# Nanobody substitutions against a BrnT family toxin

Target, a BrnT family toxin from Microcystis: MKFDSFEWDESKRCSNIEKHNVDFEEILDLFDTSLYEIPDNRRGYGEKRTIAFGELEKQVYCLVYTLRGKSCRLISARRANERKRKAYYSFLKGR

Starting nanobody, numbered sequentially along the chain: QVQLQESGGGLVQAGGSLRLSCAVSGSISSIDTMGWYRQAPGKQREFVASILSDGKTVYRDSVKGRFTISRDNAKNTVYLQMNSLKPEDTAVYYCNAVPNKIVSYRGADAYWGQGTQVTVSS

Folding the sequences together gives this model.
């Protein structure tokens, strides 16, 4: 396991459900799978963030997190579009 | 010791209404978020609605406009008013209470009720 624990802001969880119809609580098992991770280089963030792609029940998810010590702080989570799905599976084949 | 007790479930005809209640008792100093989840046989538990301590609410898309979540902070009780019920709403409904920012490997910092059965017949 990559992290000792997870955390999130409850209001951020709620807004993520409104925007993306994904509950952070429902996708924690992603971190028990092989993740494809890249740095989140978008401007305006005060902390370093990671974009991660993983699969649960044949659905590829795209999530953003940051590290707080050994704790994973979830920022957002959504279902990957078709382009990101294909990129994820290409990553798995090219390992 | 924290205990959650759901009530108000039952059998109802399609188009009908039910009101669920969930009271939180025991040694808990504050509750940030209260919510409802449901689980139909052979399916994973799914989110239904949440209400934060400041009154903000969020709903699963399929229940928006039909279900209303509310809370009584003095009683540490959350309610789910379910209107225009459909057979697909049939499930065991669970409430939960989140005292603070969640630190959880698999959701261990939230408290959960035992569930109440809602059955919607056609």
């Amino acid at each position: 396991m990559k992290f000792d624990s997870f955390e999130w802001d409850e209001s951020k969880r709620c807004s993520n459900i409104e925007k993306h119809n994904v509950d952070f609580e429902e996708i924690l098992d992603l971190f028990d799978t092989s993740l494809y991770e890249i740095p989140d280089n978008r401007r305006g963030y005060g902390e370093k963030r990671t974009i991660a792609f993983g699969e649960l029940e044949k659905q590829v998810y795209c999530l953003v997190y940051t590290l707080r010590g050994k704790s994973c702080r979830l920022i957002s989570a959504r279902r990957a579009n078709e382009r990101k799905r294909k990129a994820y599976y290409s990553f798995l084949k090219g390992r | 010791q924290v205990q959650l007790q759901e009530s108000g479930g039952g059998l109802v005809q399609a188009g009908g209404s039910l009101r669920l209640s969930c009271a939180v008792s025991g040694s808990i100093s504050s509750i940030d978020t209260m919510g409802w989840y449901r689980q139909a046989p052979g399916k994973q538990r799914e989110f239904v609605a949440s209400i934060l301590s400041d009154g903000k609410t969020v709903y699963r898309d399929s229940v928006k406009g039909r279900f209303t979540i509310s809370r009584d902070n003095a009683k540490n009780t959350v309610y789910l008013q379910m209107n225009s019920l459909k057979p697909e709403d049939t499930a065991v409904y669970y409430c939960n209470a989140v005292p603070n920012k969640i630190v959880s490997y698999r959701g261990a910092d939230a408290y959960w009720g035992q569930g109440t059965q809602v059955t919607v017949s056609s």

Every structure and binding effect described here is computed, and none has been measured.

## The binder's CDR3 and CDR1

In the binder's CDR3, G107 only grazes the target's E25. Before G107H goes on the order sheet, is it predicted to hurt binding?

No, it is predicted to help, and this mutant becomes the incumbent, the design to beat. H107 makes no steady contact, but the binder's Y37 now packs on target D23, and its Y105 forms a backbone hydrogen bond with target F6. Replacing a flexible glycine may steady the loop.

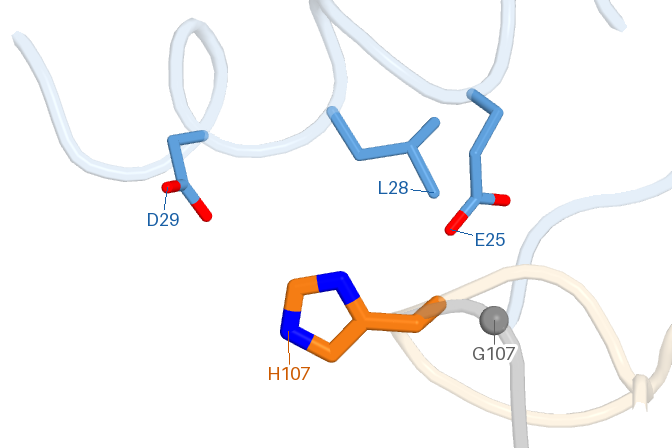
G107H near target E25, L28 and D29, with the old side chain gray, the new one orange and target residues blue. Dashes in these pictures mark polar contacts in a single prediction; the description keeps to bonds found in a majority of the models.

D32 in the binder's CDR1 lies near the target's E10, also negative. Would D32N be expected to bind less well than the incumbent?

No, comparable binding is expected, and the incumbent stays. N32 just brushes E10, and the backbone bond to target F6 passes from binder Y105 to S104. The repulsion apparently costs little.

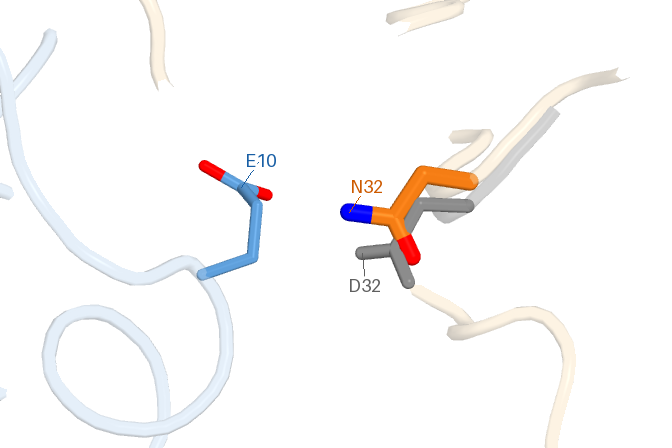
D32N beside target E10.

The binder's neighboring T33 hydrogen-bonds to target E10. Does T33L deserve priority?

No, predicted binding falls sharply, and no reliable pose emerges. The hydroxyl is gone, but shape may matter more, since leucine branches farther from the backbone than threonine.

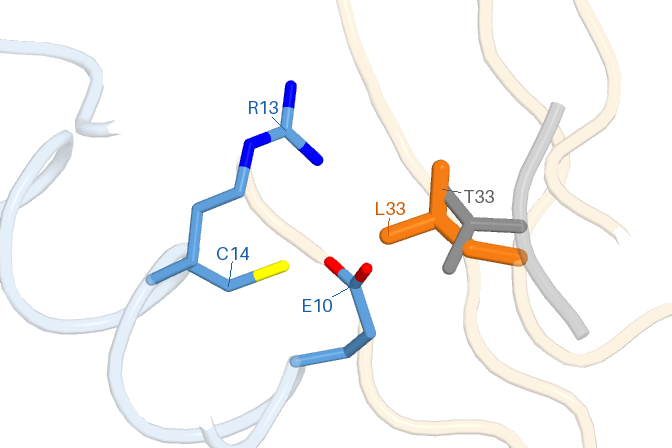
T33L with target E10, R13 and C14.

Besides T33's bond to target E10, the binder's CDR3 has V103 against target W8 and S104 grazing F6. How does T33I+V103I+S104R change binding?

It severely erodes predicted binding, leaving the placement uncertain. A long, charged arginine might disrupt the loop, but no single substitution can be blamed.

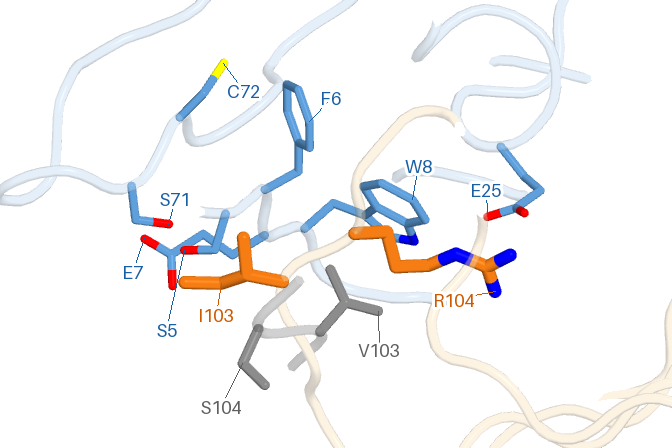
S104R and V103I laid onto the earlier design's pose, near target F6, E7 and W8.

R106 in the binder's CDR3 lightly touches target D4, S5 and F6. How would R106E change engagement?

Modelled engagement weakens greatly, with no dependable pose. This part of the target is acidic, so a glutamate is probably repelled where arginine is welcome.

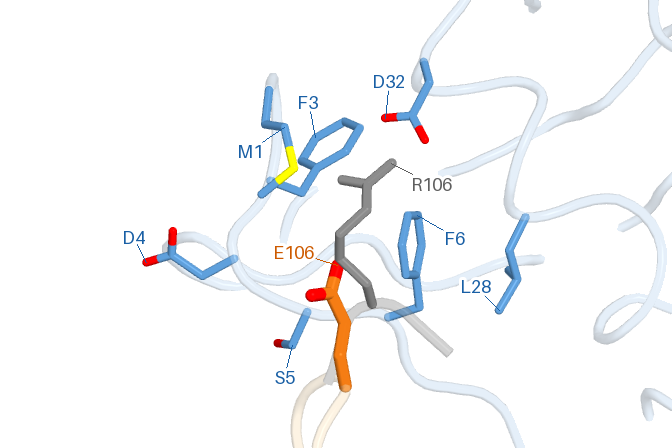
R106E laid onto the earlier design's pose, near target D4, S5, F6 and D32.

Farther along CDR3, the binder's A108 skims target E25 and L28. In which direction does A108G push binding?

Predicted binding stays about level, and the substitution is not kept. G108 has no steady contact, while binder Y105 gains packing on target E25, perhaps offsetting the loss.

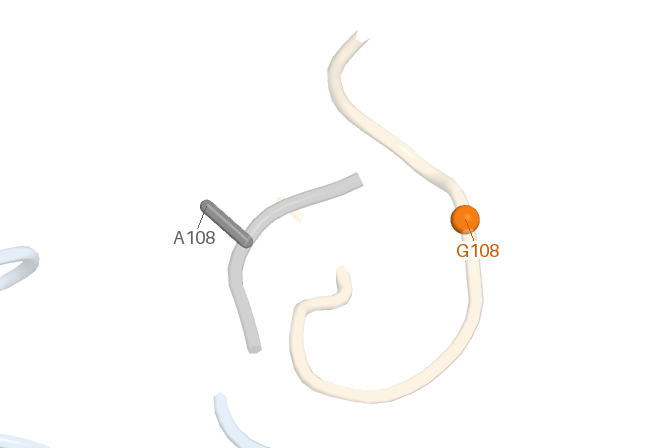
A108G, with the old binder laid onto the new pose and no target residue close enough to draw.

## CDR2 and the target's helix

Y59 in the binder's CDR2 makes only glancing contact with target I17. Before Y59R is ordered, should one expect it to hurt?

Yes, predicted binding suffers. R59 grazes I17 much as tyrosine does, while binder W112 loses its packing on target E25 and binder D32 moves away from target E10. The local contacts do not explain the decline.

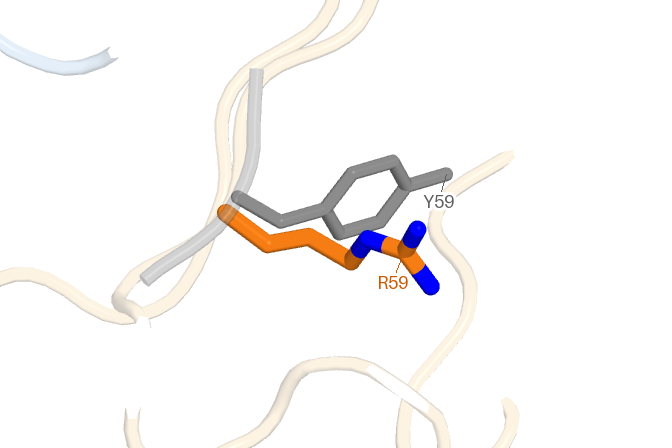
Y59R, with no target residue close enough to draw.

The binder's L52, also in CDR2, packs against C14 on a target helix. Is L52V predicted to bind less well than the incumbent?

Yes, far weaker binding is predicted, and the complex has no convincing pose. Valine may be too short to cover the cysteine.

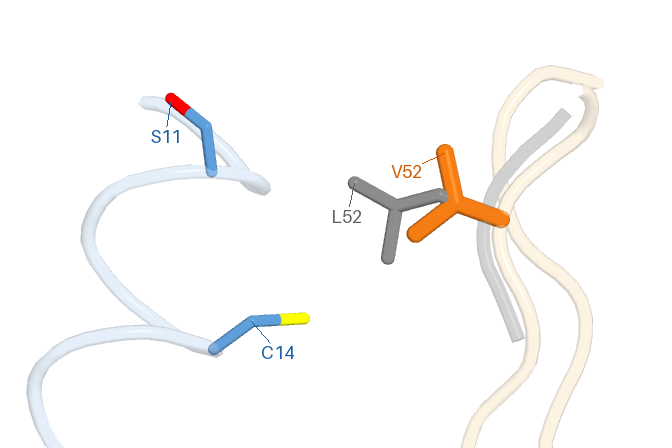
L52V near target S11 and C14.

With leucine still resting on target C14 in the incumbent, should L52I be prioritized?

No, predicted binding falls. I52 still packs on C14, and binder D32 draws away from target E10, neither of which explains the drop. Isoleucine matches leucine in size, so its branching near the backbone may be the problem.

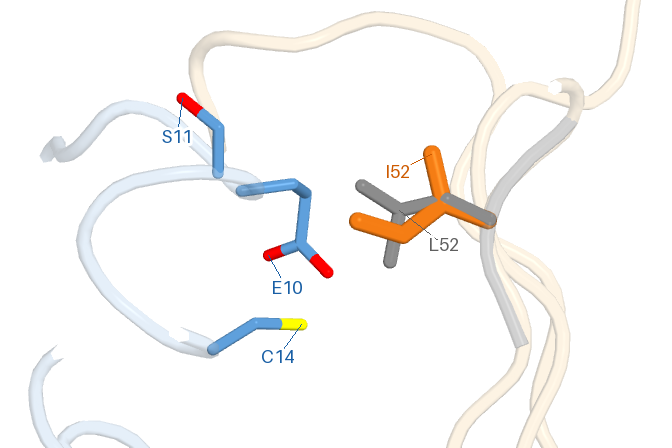
L52I with target E10, S11 and C14.

## Across the binder's loops

In the binder's CDR3, K101 brushes target W8, D9 and E10, V103 packs on W8, and H107 has no steady partner. What does K101I+V103Y+H107F do to binding?

It erodes predicted binding badly, and no trustworthy pose remains. Losing a positive charge near acidic residues or crowding the loop could contribute, but the effects cannot be separated.

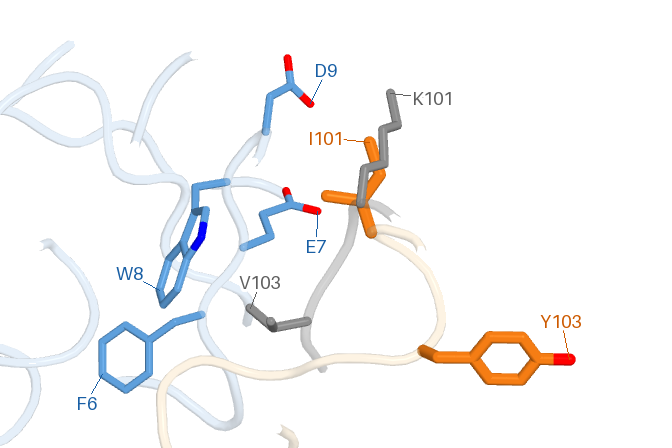
V103Y and K101I laid onto the earlier design's pose, near target F6, E7, W8 and D9.

Binder T33 bonds to target E10, K101 skims target W8 through E10, and S104 grazes target F6. How would T33I+K101S+S104K alter engagement?

Modelled engagement becomes much weaker, with the binder's position unresolved. Moving the lysine along CDR3 might misplace its charge, although no substitution is isolated here.

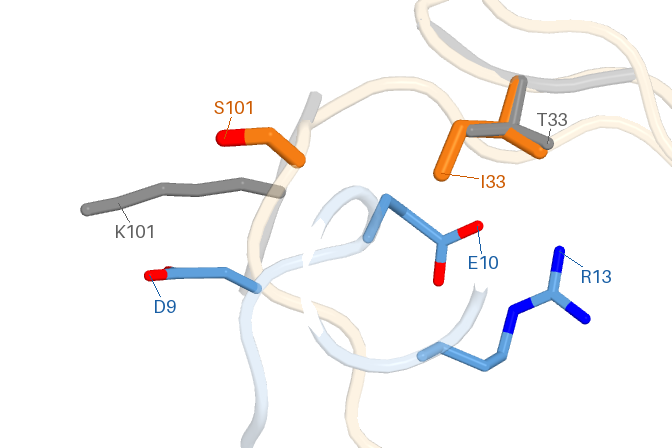
K101S and T33I laid onto the earlier design's pose, near target D9, E10 and R13.

Back in CDR2, the binder's L52 lies against target C14. Which way does L52Y push binding?

Steeply downward in the prediction, without a credible pose. Tyrosine is probably too bulky. Together with the valine and isoleucine mutants, this suggests a site shaped for leucine.

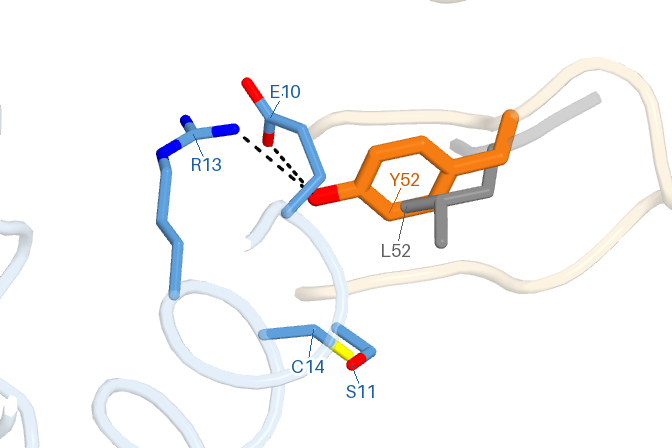
L52Y with target E10, S11, R13 and C14.

The binder's S50 in CDR2 hydrogen-bonds to target R13, while V103 packs on target W8 and S104 grazes F6. Before S50T+V103I+S104P is ordered, is it expected to hurt binding?

No, it is predicted to help, and all three substitutions enter the incumbent. T50 only brushes target R13 and C14, and I103 has no steady contact, but P104 packs on target E7 and R73. Binder Y105 shifts its backbone bond from target F6 to W8 and packs on E10, while binder R106 gains a salt bridge with target E7. CDR3 seems to realign along the target, perhaps stiffened by proline, though the credit belongs to the set.

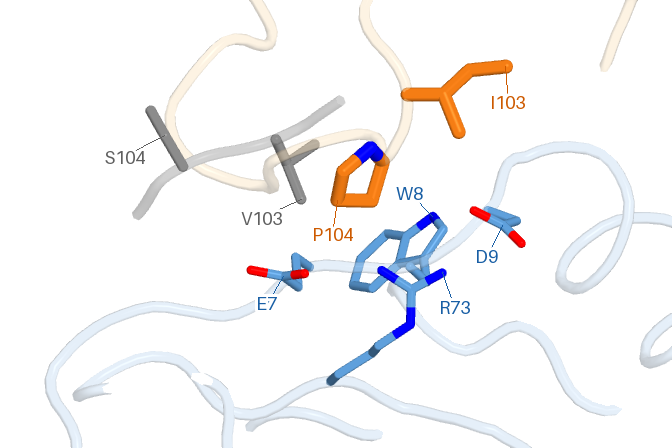
S104P and V103I near target E7, W8, D9 and R73, with the old binder laid onto the new pose.

## Around the target's F6 to E10

In this incumbent, binder H107 pairs its backbone with target F6, packs on F6, W8 and L28, and hydrogen-bonds to E25. Would H107G be expected to bind less well?

Yes, much weaker binding is expected. G107 merely grazes F6, and packing on target E10 passes from binder Y105 to V98. Histidine appears to have become an anchor, its ring offering both a nonpolar face and a polar edge.

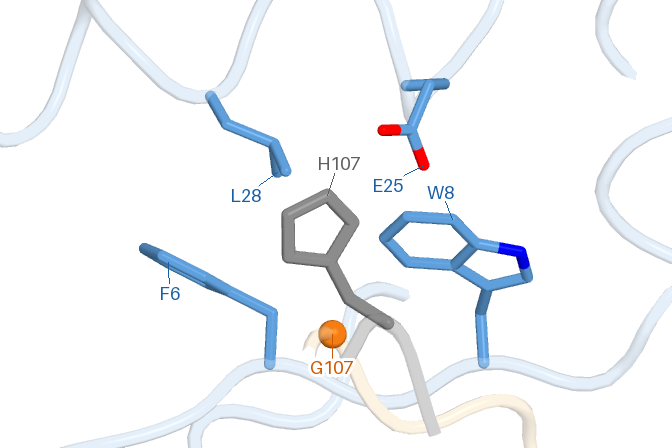
H107G with target F6, W8, E25 and L28.

The binder's A108 now has no steady target contact. Is A108G worth prioritizing in this background?

No, predicted binding falls. G108 also lacks a partner, and the decline comes despite new contacts from binder R60 to target E26, V98 to E10 and R106 to S5. Those contacts do not explain it. Glycine's flexibility, tolerated earlier, may cost more in the realigned loop.

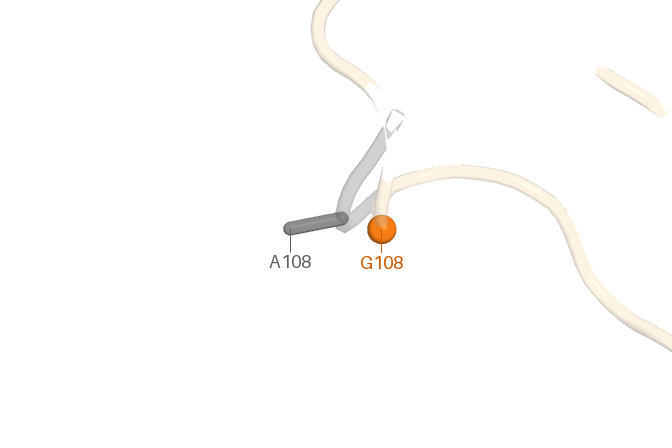
A108G, with no target residue close enough to draw.

Binder T33 now both hydrogen-bonds to and packs on target E10. How does T33I alone change binding?

It boosts predicted binding and joins the incumbent. I33 keeps the packing without the hydrogen bond. Binder T50 gains packing on target R13, and K43 on target E57, while binder Y105 leaves E10 and binder R60 nears the like-charged target R79. Unlike leucine, isoleucine retains threonine's branching, which may suit this spot. The earlier mutants carrying T33I had other substitutions and a different background.

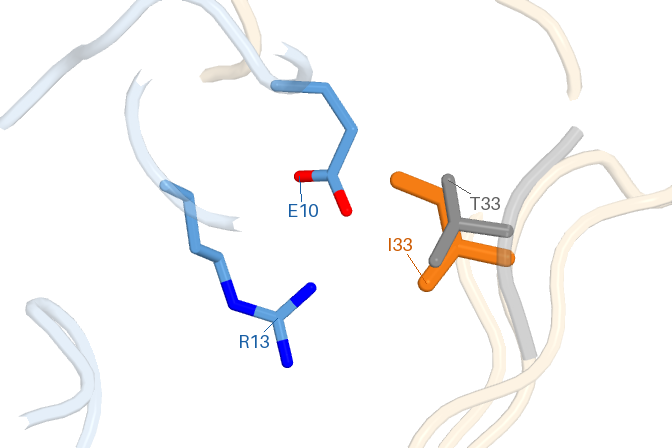
T33I beside target E10 and R13.

The binder's P104 rests against target E7. How would P104N change engagement?

Modelled engagement weakens, and proline stays. N104 hydrogen-bonds to target R73, but this apparently cannot replace proline's packing or its restraint on the backbone.

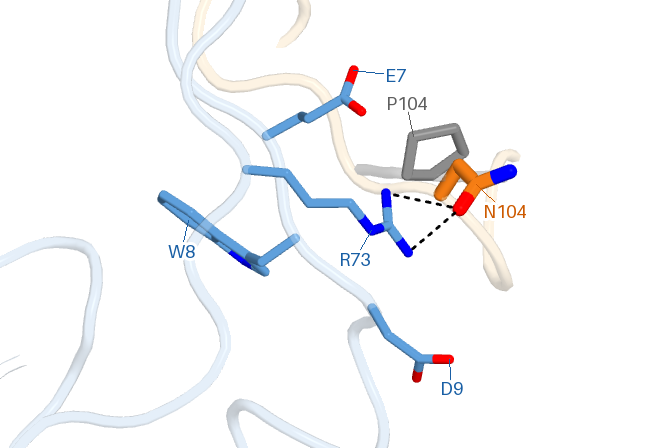
P104N with target E7, W8, D9 and R73.

Starting again from binder P104 packed on target E7, in which direction does P104W push binding?

Sharply downward in the prediction, with no reliable pose. Tryptophan probably overfills the space while also giving up proline's rigidity.

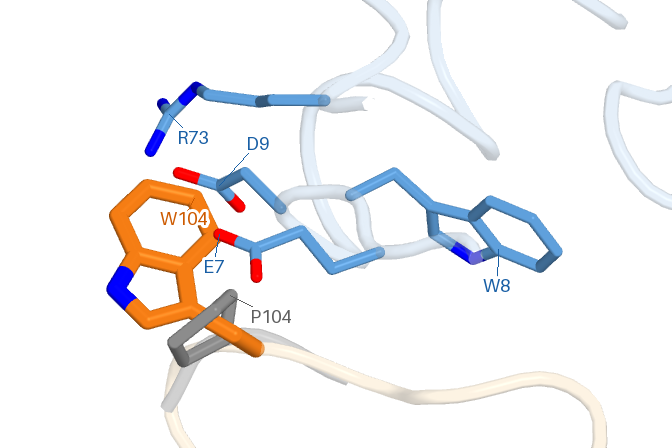
P104W with target E7, W8, D9 and R73.

## What the target wants from a binder

The best design overall carries T33I+S50T+V103I+S104P+G107H. It has a confidently modelled interface and is predicted to bind far better than the starting nanobody.

Its sequence is: QVQLQESGGGLVQAGGSLRLSCAVSGSISSIDIMGWYRQAPGKQREFVATILSDGKTVYRDSVKGRFTISRDNAKNTVYLQMNSLKPEDTAVYYCNAVPNKIIPYRHADAYWGQGTQVTVSS

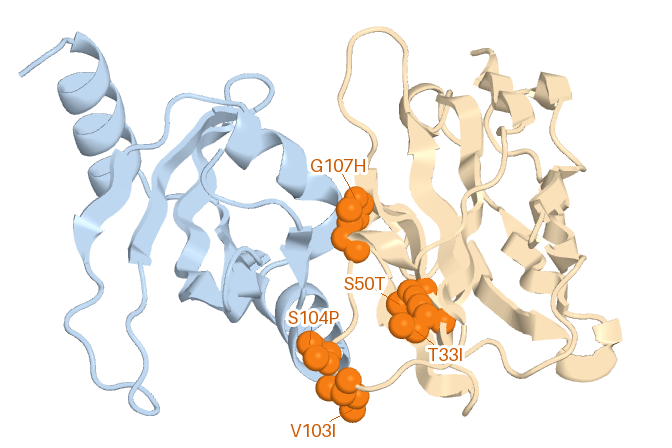
The whole final complex, with the target pale blue, the binder pale orange and side chains that differ from the start as orange spheres.

The predictions favor a CDR3 that pairs its backbone with the target, through binder Y105 at target W8 and binder H107 at target F6. They favor a compact, rigid proline at binder position 104 against target E7, and histidine at 107 to reach target F6, W8, L28 and E25.

Along the target's helix, they favor closely fitted side chains: binder I33 and L52 on target E10, T50 on R13, and V58 on C14 and I17, with binder K56 forming a salt bridge to target E18. The framework contributes too, with binder Y37 hydrogen-bonding to target R13 and D23, F47 packing on target I17 and D23, and W112 on target E25, although these positions are not varied here.

In the binder, the predictions disfavor a negative charge at 106, glycine at 107 or 108 in the realigned loop, asparagine or tryptophan at 104, arginine at 59, leucine at 33, and valine, isoleucine or tyrosine at 52. At these positions, shape and loop restraint appear to count for more than an extra hydrogen bond.